Designing a nanobody against a Bacillaceae HMA domain-containing protein

The site on this target, an HMA domain-containing protein from Bacillaceae, posed a mixed chemical problem: a binder had to cover exposed leucine and tryptophan side chains while accommodating the charges and backbone polar groups around them. All structures and binding effects described here were computed rather than measured.

Target sequence: MEQQDVIKIHGPLSQKDTDEIVRSLNGVWGVLKADVNQESGEARIGYDKNAASIQDFQQAIRDSGYDIETDNQNLPGK

Starting nanobody: EVQLVESGGGVVQPGGSLRLSCAASGFTVSDYQMYWYRQAAGIERELIASITVFGRTQYVDSVKGRFTISRDNSENTMYLQMNSLRAEDTGLYYCAKQATDEEILRSSDPNGFPVWGQGTLVTVSS

In silico complex, binder last:
């Protein structure tokens, strides 16, 4: 039932940014743990996989105004 | 020692009301995100309500408008007010606490969170 995943957020992030992101993640139905490392830009998320998917958390981060790295990490020529 | 003890379950007719209590010890309820789950026979536990550290509440669709999660910091207790009860609400109700990194490390299941209470039985029948 419980699932853990990591989402990488494009930085740099201030402490205010990390607090906002954590608040947004904890507002997603099914979240059980949310933590953002300011230096690495990594959000660690534990959640109830019967209530949420990783896409729900990705969208919450985007809706808060932040970009995530899932689509761009392996693209050459950027 | 962290403990969660549910109470207030019982037998009630359809349309009736119950208030469940979750008495907490070993931690302060307002410091953690807290949850109510329920389990009908033969089914996995279902998340039905949550309350954040800042007091935001959320509910599964099947209970919206009928159930209300709240907490009382002076009693260190979380509540679930259940109104307009239906037969499908029958089950064992658990409160749960968002686990800390330390509690996760001590668990035999590395994904074992949240921290659970023992449950209180609610039966909705004619």
């Amino acid at each position: 039932m419980e699932q853990q995943d990591v989402i990488k957020i494009h930085g740099p992030l201030s402490q205010k940014d990390t607090d906002e992101i954590v608040r947004s993640l904890n507002g997603v139905w099914g979240v059980l743990k949310a933590d953002v490392n300011q230096e690495s830009g990594e959000a660690r998320i534990g959640y109830d996989k019967n209530a949420a998917s990783i896409q729900d958390f990705q969208q919450a981060i985007r809706d808060s105004g932040y970009d995530i790295e899932t689509d761009n990490q392996n693209l050459p020529g950027k | 020692e962290v403990q969660l003890v549910e109470s207030g379950g019982g037998v009630v007719q359809p349309g009736g009301s119950l208030r469940l209590s979750c008495a907490a010890s070993g931690f302060t309820v307002s410091d953690y995100q807290m949850y109510w789950y329920r389990q009908a026979a033969g089914i996995e536990r279902e998340l039905i309500a949550s309350i954040t550290v800042f007091g935001r509440t959320q509910y599964v669709d099947s209970v919206k408008g009928r159930f209300t999660i709240s907490r009382d910091n002076s009693e260190n207790t979380m509540y679930l007010q259940m109104n307009s009860l239906r037969a499908e609400d029958t089950g064992l109700y658990y409160c749960a606490k968002q686990a800390t990194d330390e509690e996760i490390l001590r668990s035999s299941d590395p994904n074992g969170f949240p921290v659970w209470g023992q449950g209180t039985l609610v039966t909705v029948s004619s």

Residues were numbered sequentially along each chain, not by an antibody scheme. In the starting model, the binder's CDR1 and CDR3 loops met the target strand carrying Leu32 and Lys33. From the binder's framework, Leu47 and Val60 lay against target Trp29, while Tyr37 and Glu44 hydrogen-bonded to target Asp48 and Asn50, respectively. Each trial was compared with the baseline, the best design up to that point.

Trial 1. Phenylalanine went in place of Gln33 in CDR1, and glutamate in place of Phe54 in CDR2. Gln33 had grazed target Asn26 and Val31, and Phe54 target Arg23. The predicted verdict was an impaired binder, and the baseline stood. Phe33 rested on target Asn26, but Glu54 found no lasting partner, and binder Tyr35 shifted its hydrogen bond from the backbone of target Val31 to that of Leu32. Either replacement could have been responsible.

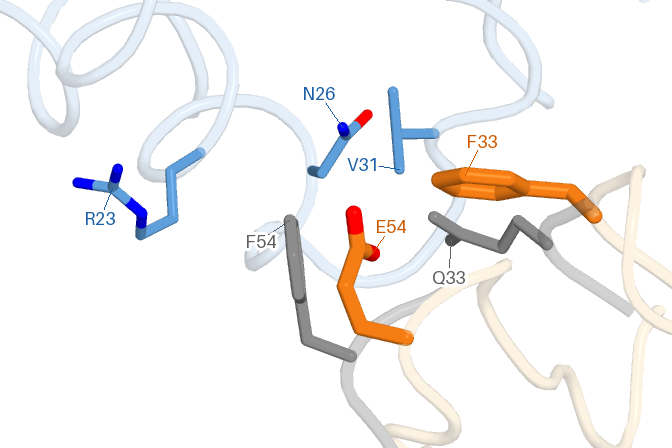
Phenylalanine in place of Gln33 and glutamate in place of Phe54, with old side chains gray, new ones orange, and target Arg23, Asn26 and Val31 blue. In every panel, a dashed line is a polar contact in that particular model; the discussion ignores those that don't recur across predictions.

Trial 2. Arginine went in place of Tyr35 in CDR1, and glutamine in place of Asn111 in CDR3. Tyr35 had hydrogen-bonded to the target's Val31 backbone and covered Leu32, while Asn111 had skimmed target Glu2 and Gln4. With these replacements, predicted binding was greatly weakened. No reliable binding arrangement emerged. Losing tyrosine's two interactions was a plausible cause, though not an isolated one.

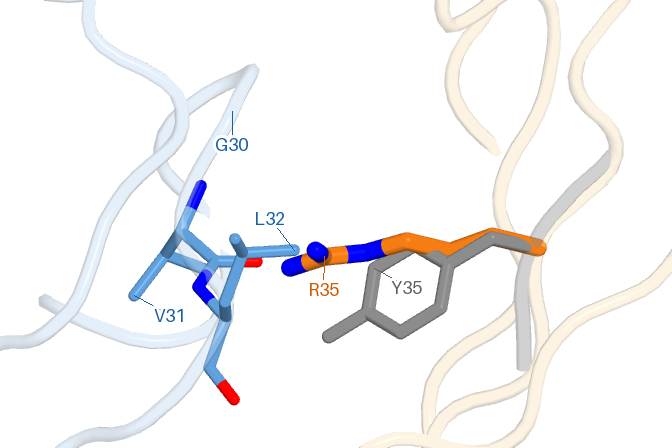
Arginine in place of Tyr35, overlaid on the earlier pose, with target Gly30, Val31 and Leu32.

Trial 3. Glutamate went in place of the same Tyr35, and leucine in place of Tyr59, a CDR2 residue at the fringe of target Trp29. In this variant, the modelled interaction was weakened. The binder's placement was again uncertain, but a charged side chain probably suited the surface of target Leu32 less well than an aromatic ring.

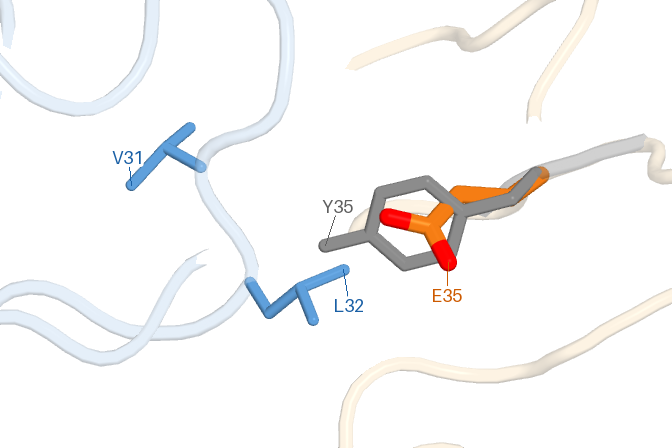
Glutamate in place of Tyr35, overlaid on the earlier pose, with target Val31 and Leu32.

Trial 4. Isoleucine went in place of Gln58 in CDR2, and tyrosine in place of the peripheral Asn111. Gln58 had hydrogen-bonded to the target's Gly27 backbone and leaned on Trp29. The pair was predicted to be strongly detrimental to binding. No dependable contacts could be read, although isoleucine's side chain could not have supplied glutamine's hydrogen bond.

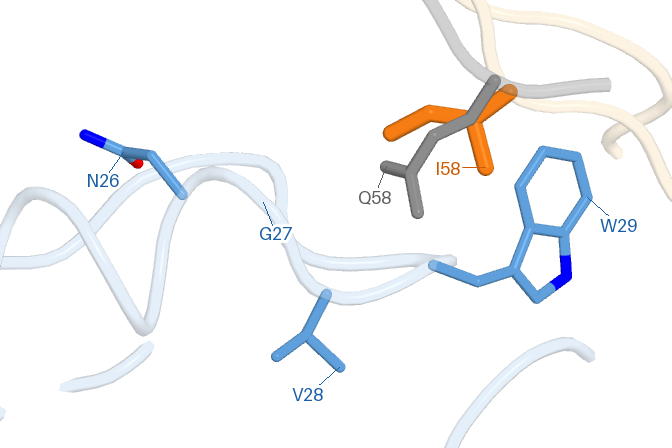
Isoleucine in place of Gln58, with target Asn26, Gly27, Val28 and Trp29.

Trial 5. Phenylalanine again went in place of the lightly engaged Gln33, now with glutamine in place of Phe113 in CDR3. Phe113 had spanned target Glu2, Gln4, Leu32 and Gly46. Much weaker binding was computed, so the starting design remained the baseline. The complex was poorly defined, but the larger penalty than in trial 1 suggested that the ring at 113 mattered.

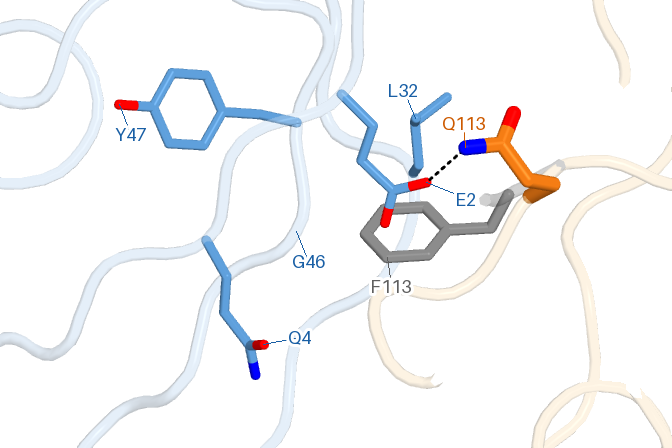
Glutamine in place of Phe113, with target Glu2, Gln4, Leu32 and Gly46.

Trial 6. Valine went in place of Ile104, a CDR3 residue lying against target Lys33. The predicted verdict was an improved binder, which became the baseline. Val104 kept that contact with one carbon fewer, and binder Pro114 now reached target Glu2. A small adjustment of the loop may have explained the gain.

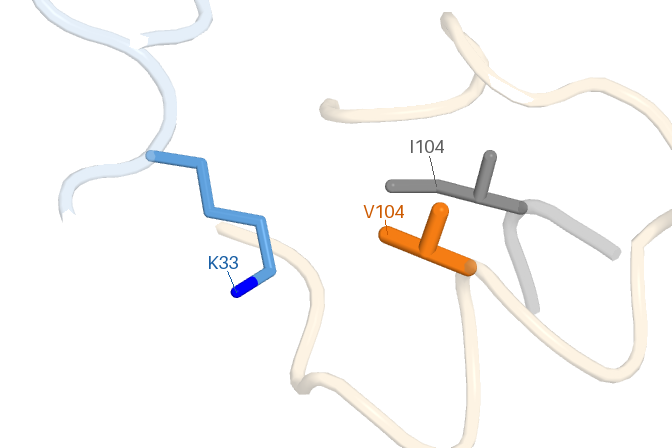
Valine in place of Ile104, with target Lys33.

Trial 7. Isoleucine went in place of Phe113, which in this baseline touched target Glu2, Gln4, Leu32, Lys33 and Gly46. With this single replacement, predicted binding was greatly weakened. Ile113 retained only target Leu32, and binder Pro114 lost target Glu2. Hydrophobicity alone seemed insufficient, since a compact branched chain could not cover the same area as a flat ring.

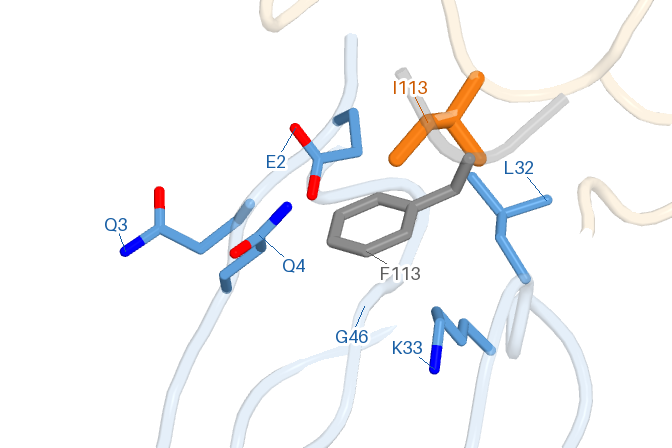
Isoleucine in place of Phe113, with target Glu2, Gln4, Leu32, Lys33 and Gly46.

Trial 8. Asparagine went in place of Gln58, the partner of target Gly27 and Trp29, and tryptophan in place of Asp101, which formed a salt bridge from CDR3 to target Lys33. The modelled interaction was greatly weakened. Without a trustworthy structure, the effects of a shorter amide and a lost charge could not be told apart.

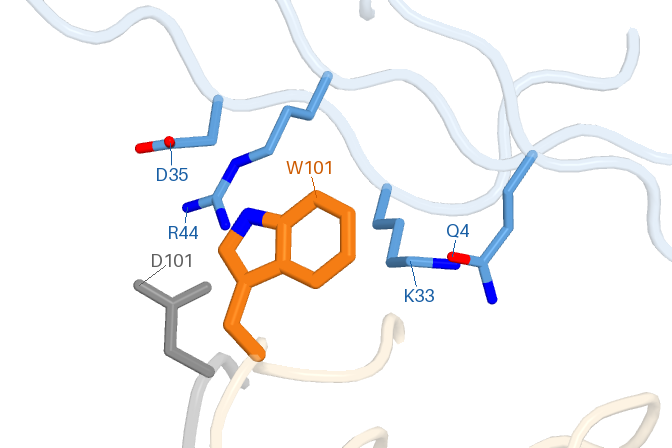
Tryptophan in place of Asp101, with target Gln4, Lys33, Asp35 and Arg44.

Trial 9. Tryptophan alone went in place of Asp101, the charge partner of target Lys33. This was predicted to be strongly detrimental to binding. Trp101 lay across target Lys33, Asp35 and Arg44, but the salt bridge was gone. Binder Gln98 also lost a hydrogen bond to the target's Leu32 backbone, and binder Phe113 lost target Gln4 and Gly46. In this loop, the bulky ring apparently fitted at its neighbors' expense.

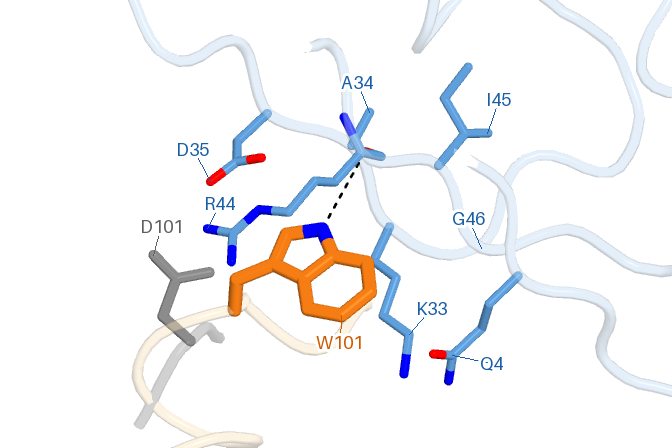
Tryptophan in place of Asp101, with target Gln4, Lys33, Asp35, Arg44 and Gly46.

Trial 10. Tryptophan went in place of the salt-bridging Asp101, together with leucine in place of Pro114, a CDR3 residue touching target Glu2 and Leu32. Tighter binding was computed, and both replacements entered the baseline. Trp101 again met target Lys33, Asp35 and Arg44, and Leu114 covered target Leu32. The backbone of binder Ala99 gained a hydrogen bond to target Lys33, and binder Asn111 settled against target Glu2. Only Leu114 distinguished this variant from trial 9, so removing proline's backbone constraint perhaps let the loop accommodate tryptophan.

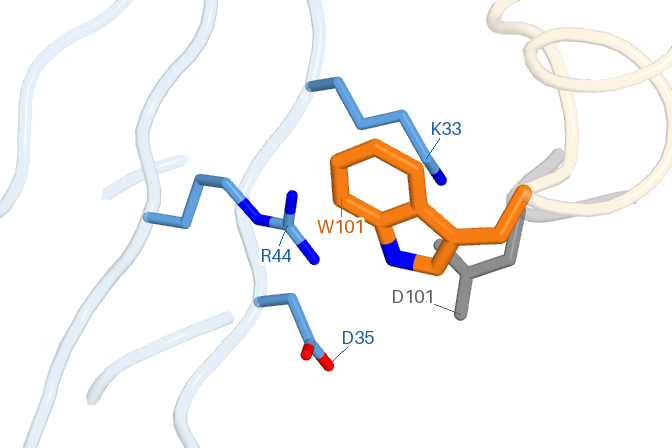
Tryptophan in place of Asp101, with target Lys33, Asp35 and Arg44.

Trial 11. Tryptophan went in place of Phe54, by now resting on target Arg23, and glutamate in place of Leu114, which covered target Leu32. The predicted verdict was a severely impaired binder. Trp54 touched target Arg23 and Asn26, while Glu114 kept its contact but brought a negative charge near target Glu2. Binder Tyr37 lost target Met1 and Asp48, and binder Trp116 also lost Met1. Repulsion may have loosened this edge, though Trp54 could have contributed.

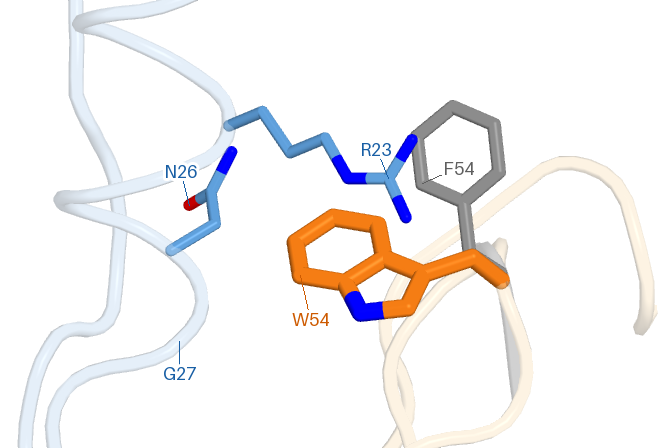
Tryptophan in place of Phe54, with target Arg23, Asn26 and Gly27.

Trial 12. Aspartate went in place of Phe54, beside target Arg23, and the original isoleucine in place of Val104, beside target Lys33. With this pair, predicted binding improved, and both were carried forward. Asp54 formed a salt bridge with target Arg23, and Ile104 kept the lysine contact. Binder Arg56 gained a hydrogen bond to the Arg23 backbone, bringing two positive charges close. Aspartate plausibly offset that repulsion, although it was not tested alone.

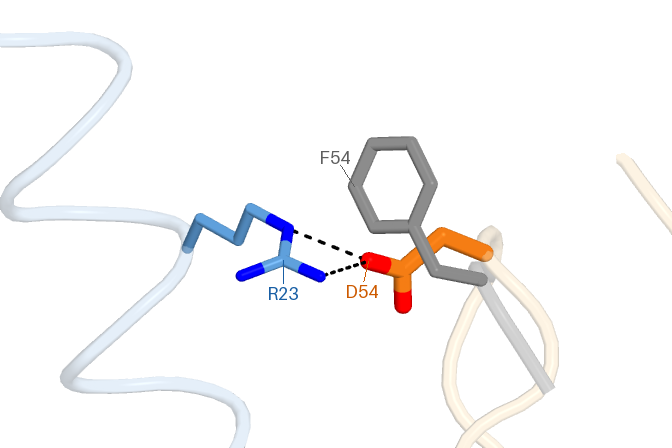
Aspartate in place of Phe54, with target Arg23.

Trial 13. Glutamate went in place of Asp54, the partner of target Arg23, and glutamine in place of Trp101, which now covered target Lys33 and Asp35. The modelled interaction was weakened. Glu54 touched the arginine without a salt bridge, and Gln101 only brushed the lysine. Binder Ala99 lost its hydrogen bond, and binder Asp109 approached the like-charged target Glu2. As in trial 1, glutamate made no ion pair, perhaps because it was too long, but losing the ring could also have mattered.

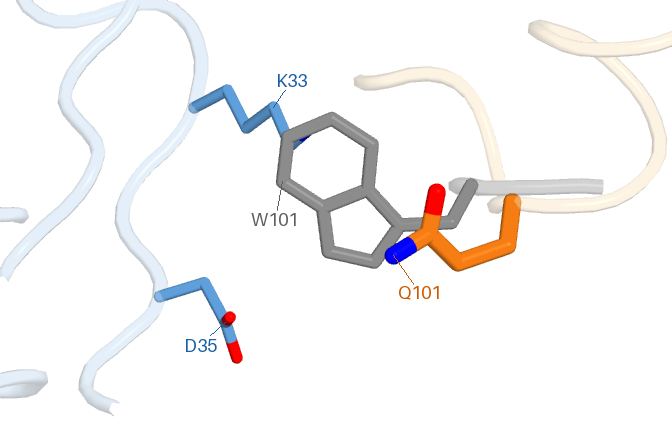
Glutamine in place of Trp101, with target Lys33 and Asp35.

Trial 14. Asparagine went in place of Gln33, which now hydrogen-bonded to the target's Asn26 backbone, and arginine in place of Gln98 in CDR3. Gln98 had touched target Leu32 and Lys33 and hydrogen-bonded to the Leu32 backbone. The pair was predicted to be strongly detrimental to binding. Asn33 scarcely reached Asn26, while Arg98 bonded to that residue and kept its Leu32 interactions. The binder's Asp54 salt bridge and Ala99 hydrogen bond disappeared, suggesting that the altered side-chain lengths disturbed neighboring contacts.

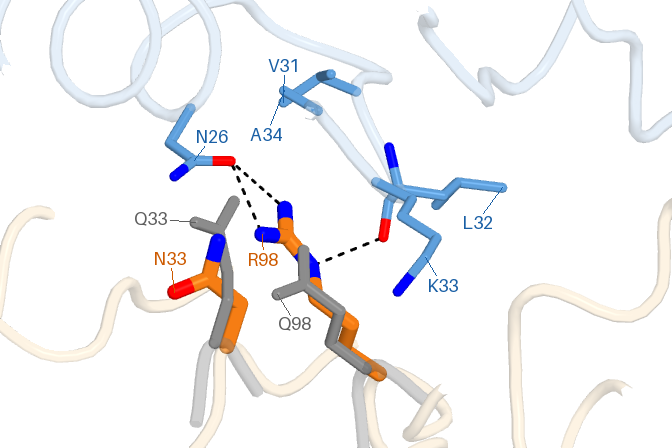
Arginine in place of Gln98 and asparagine in place of Gln33, with target Asn26, Leu32 and Lys33.

Trial 15. Glutamate alone went in place of Gln33, the partner of the target's Asn26 backbone. Much weaker binding was computed. Glu33 still touched Asn26 but made no hydrogen bond. The likely reason was that a carboxylate, although similar in shape to an amide, could not donate a hydrogen bond to a backbone carbonyl.

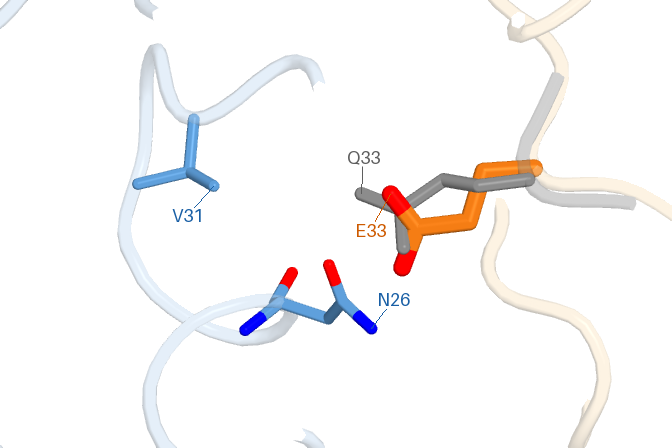
Glutamate in place of Gln33, with target Asn26 and Val31.

Trial 16. Proline went in place of Gln98, the partner of the target's Leu32 backbone, and valine in place of Phe113, which covered the patch around that leucine. The modelled interaction was greatly weakened. Pro98 touched only target Lys33, whereas Val113 kept most of the ring's partners and hydrogen-bonded through its backbone to target Glu2. Despite some new contacts elsewhere, binder Trp101 and Ile104 both left target Lys33, suggesting that CDR3 had shifted.

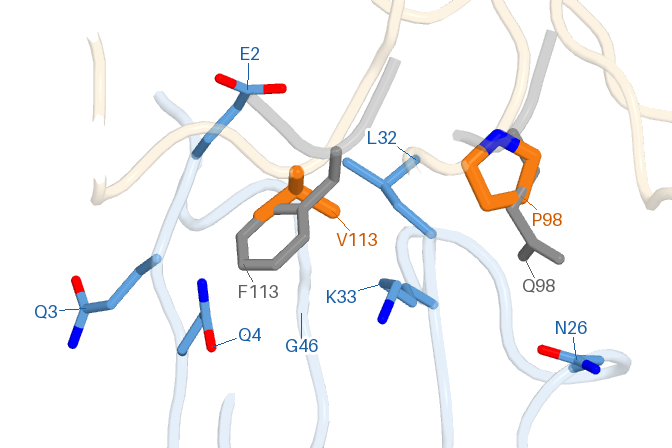
Valine in place of Phe113 and proline in place of Gln98, with target Glu2, Gln4, Leu32, Lys33 and Gly46.

Trial 17. Phenylalanine went in place of Tyr59, at the edge of target Trp29, and proline in place of Phe113, over the target's Leu32 patch. The predicted verdict was a severely impaired binder. Phe59 remained marginal, and Pro113 reached only target Glu2. The missing ring at 113 was the likelier cause, in keeping with trial 7.

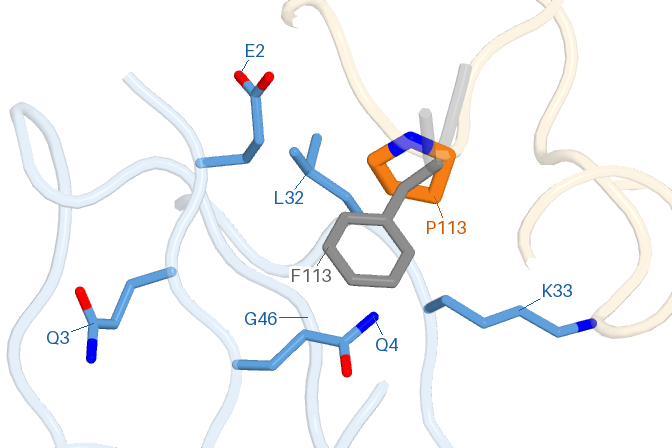
Proline in place of Phe113, with target Glu2, Gln4, Leu32, Lys33 and Gly46.

The best design came from trial 12 and was predicted to bind far better than the start. It differed by Asp54, Trp101 and Leu114, with position 104 restored to isoleucine.

Final nanobody: EVQLVESGGGVVQPGGSLRLSCAASGFTVSDYQMYWYRQAAGIERELIASITVDGRTQYVDSVKGRFTISRDNSENTMYLQMNSLRAEDTGLYYCAKQATWEEILRSSDPNGFLVWGQGTLVTVSS

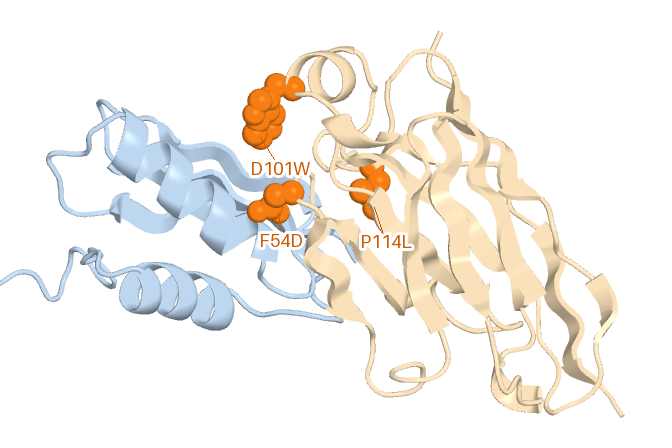
The final complex, with the target pale blue, the binder pale orange, and side chains differing from the start as orange spheres.

The predictions favored a binder that surrounded target Leu32 with aromatic Tyr35 and Phe113 and nonpolar Leu114, while Leu47 and Val60, never varied, covered target Trp29. Glutamines at binder positions 33, 58 and 98 supplied hydrogen bonds to the target backbone, with the clearest evidence at 33. Target Arg23 was best matched by a short acid at binder position 54, and target Lys33 by a branched hydrophobic residue at 104 and tryptophan at 101, the latter only alongside Leu114. The predictions argued against removing the ring at 113, placing charge at 35, or putting glutamate at 33 or 114, although the warnings for 35 and 114 rested on paired replacements.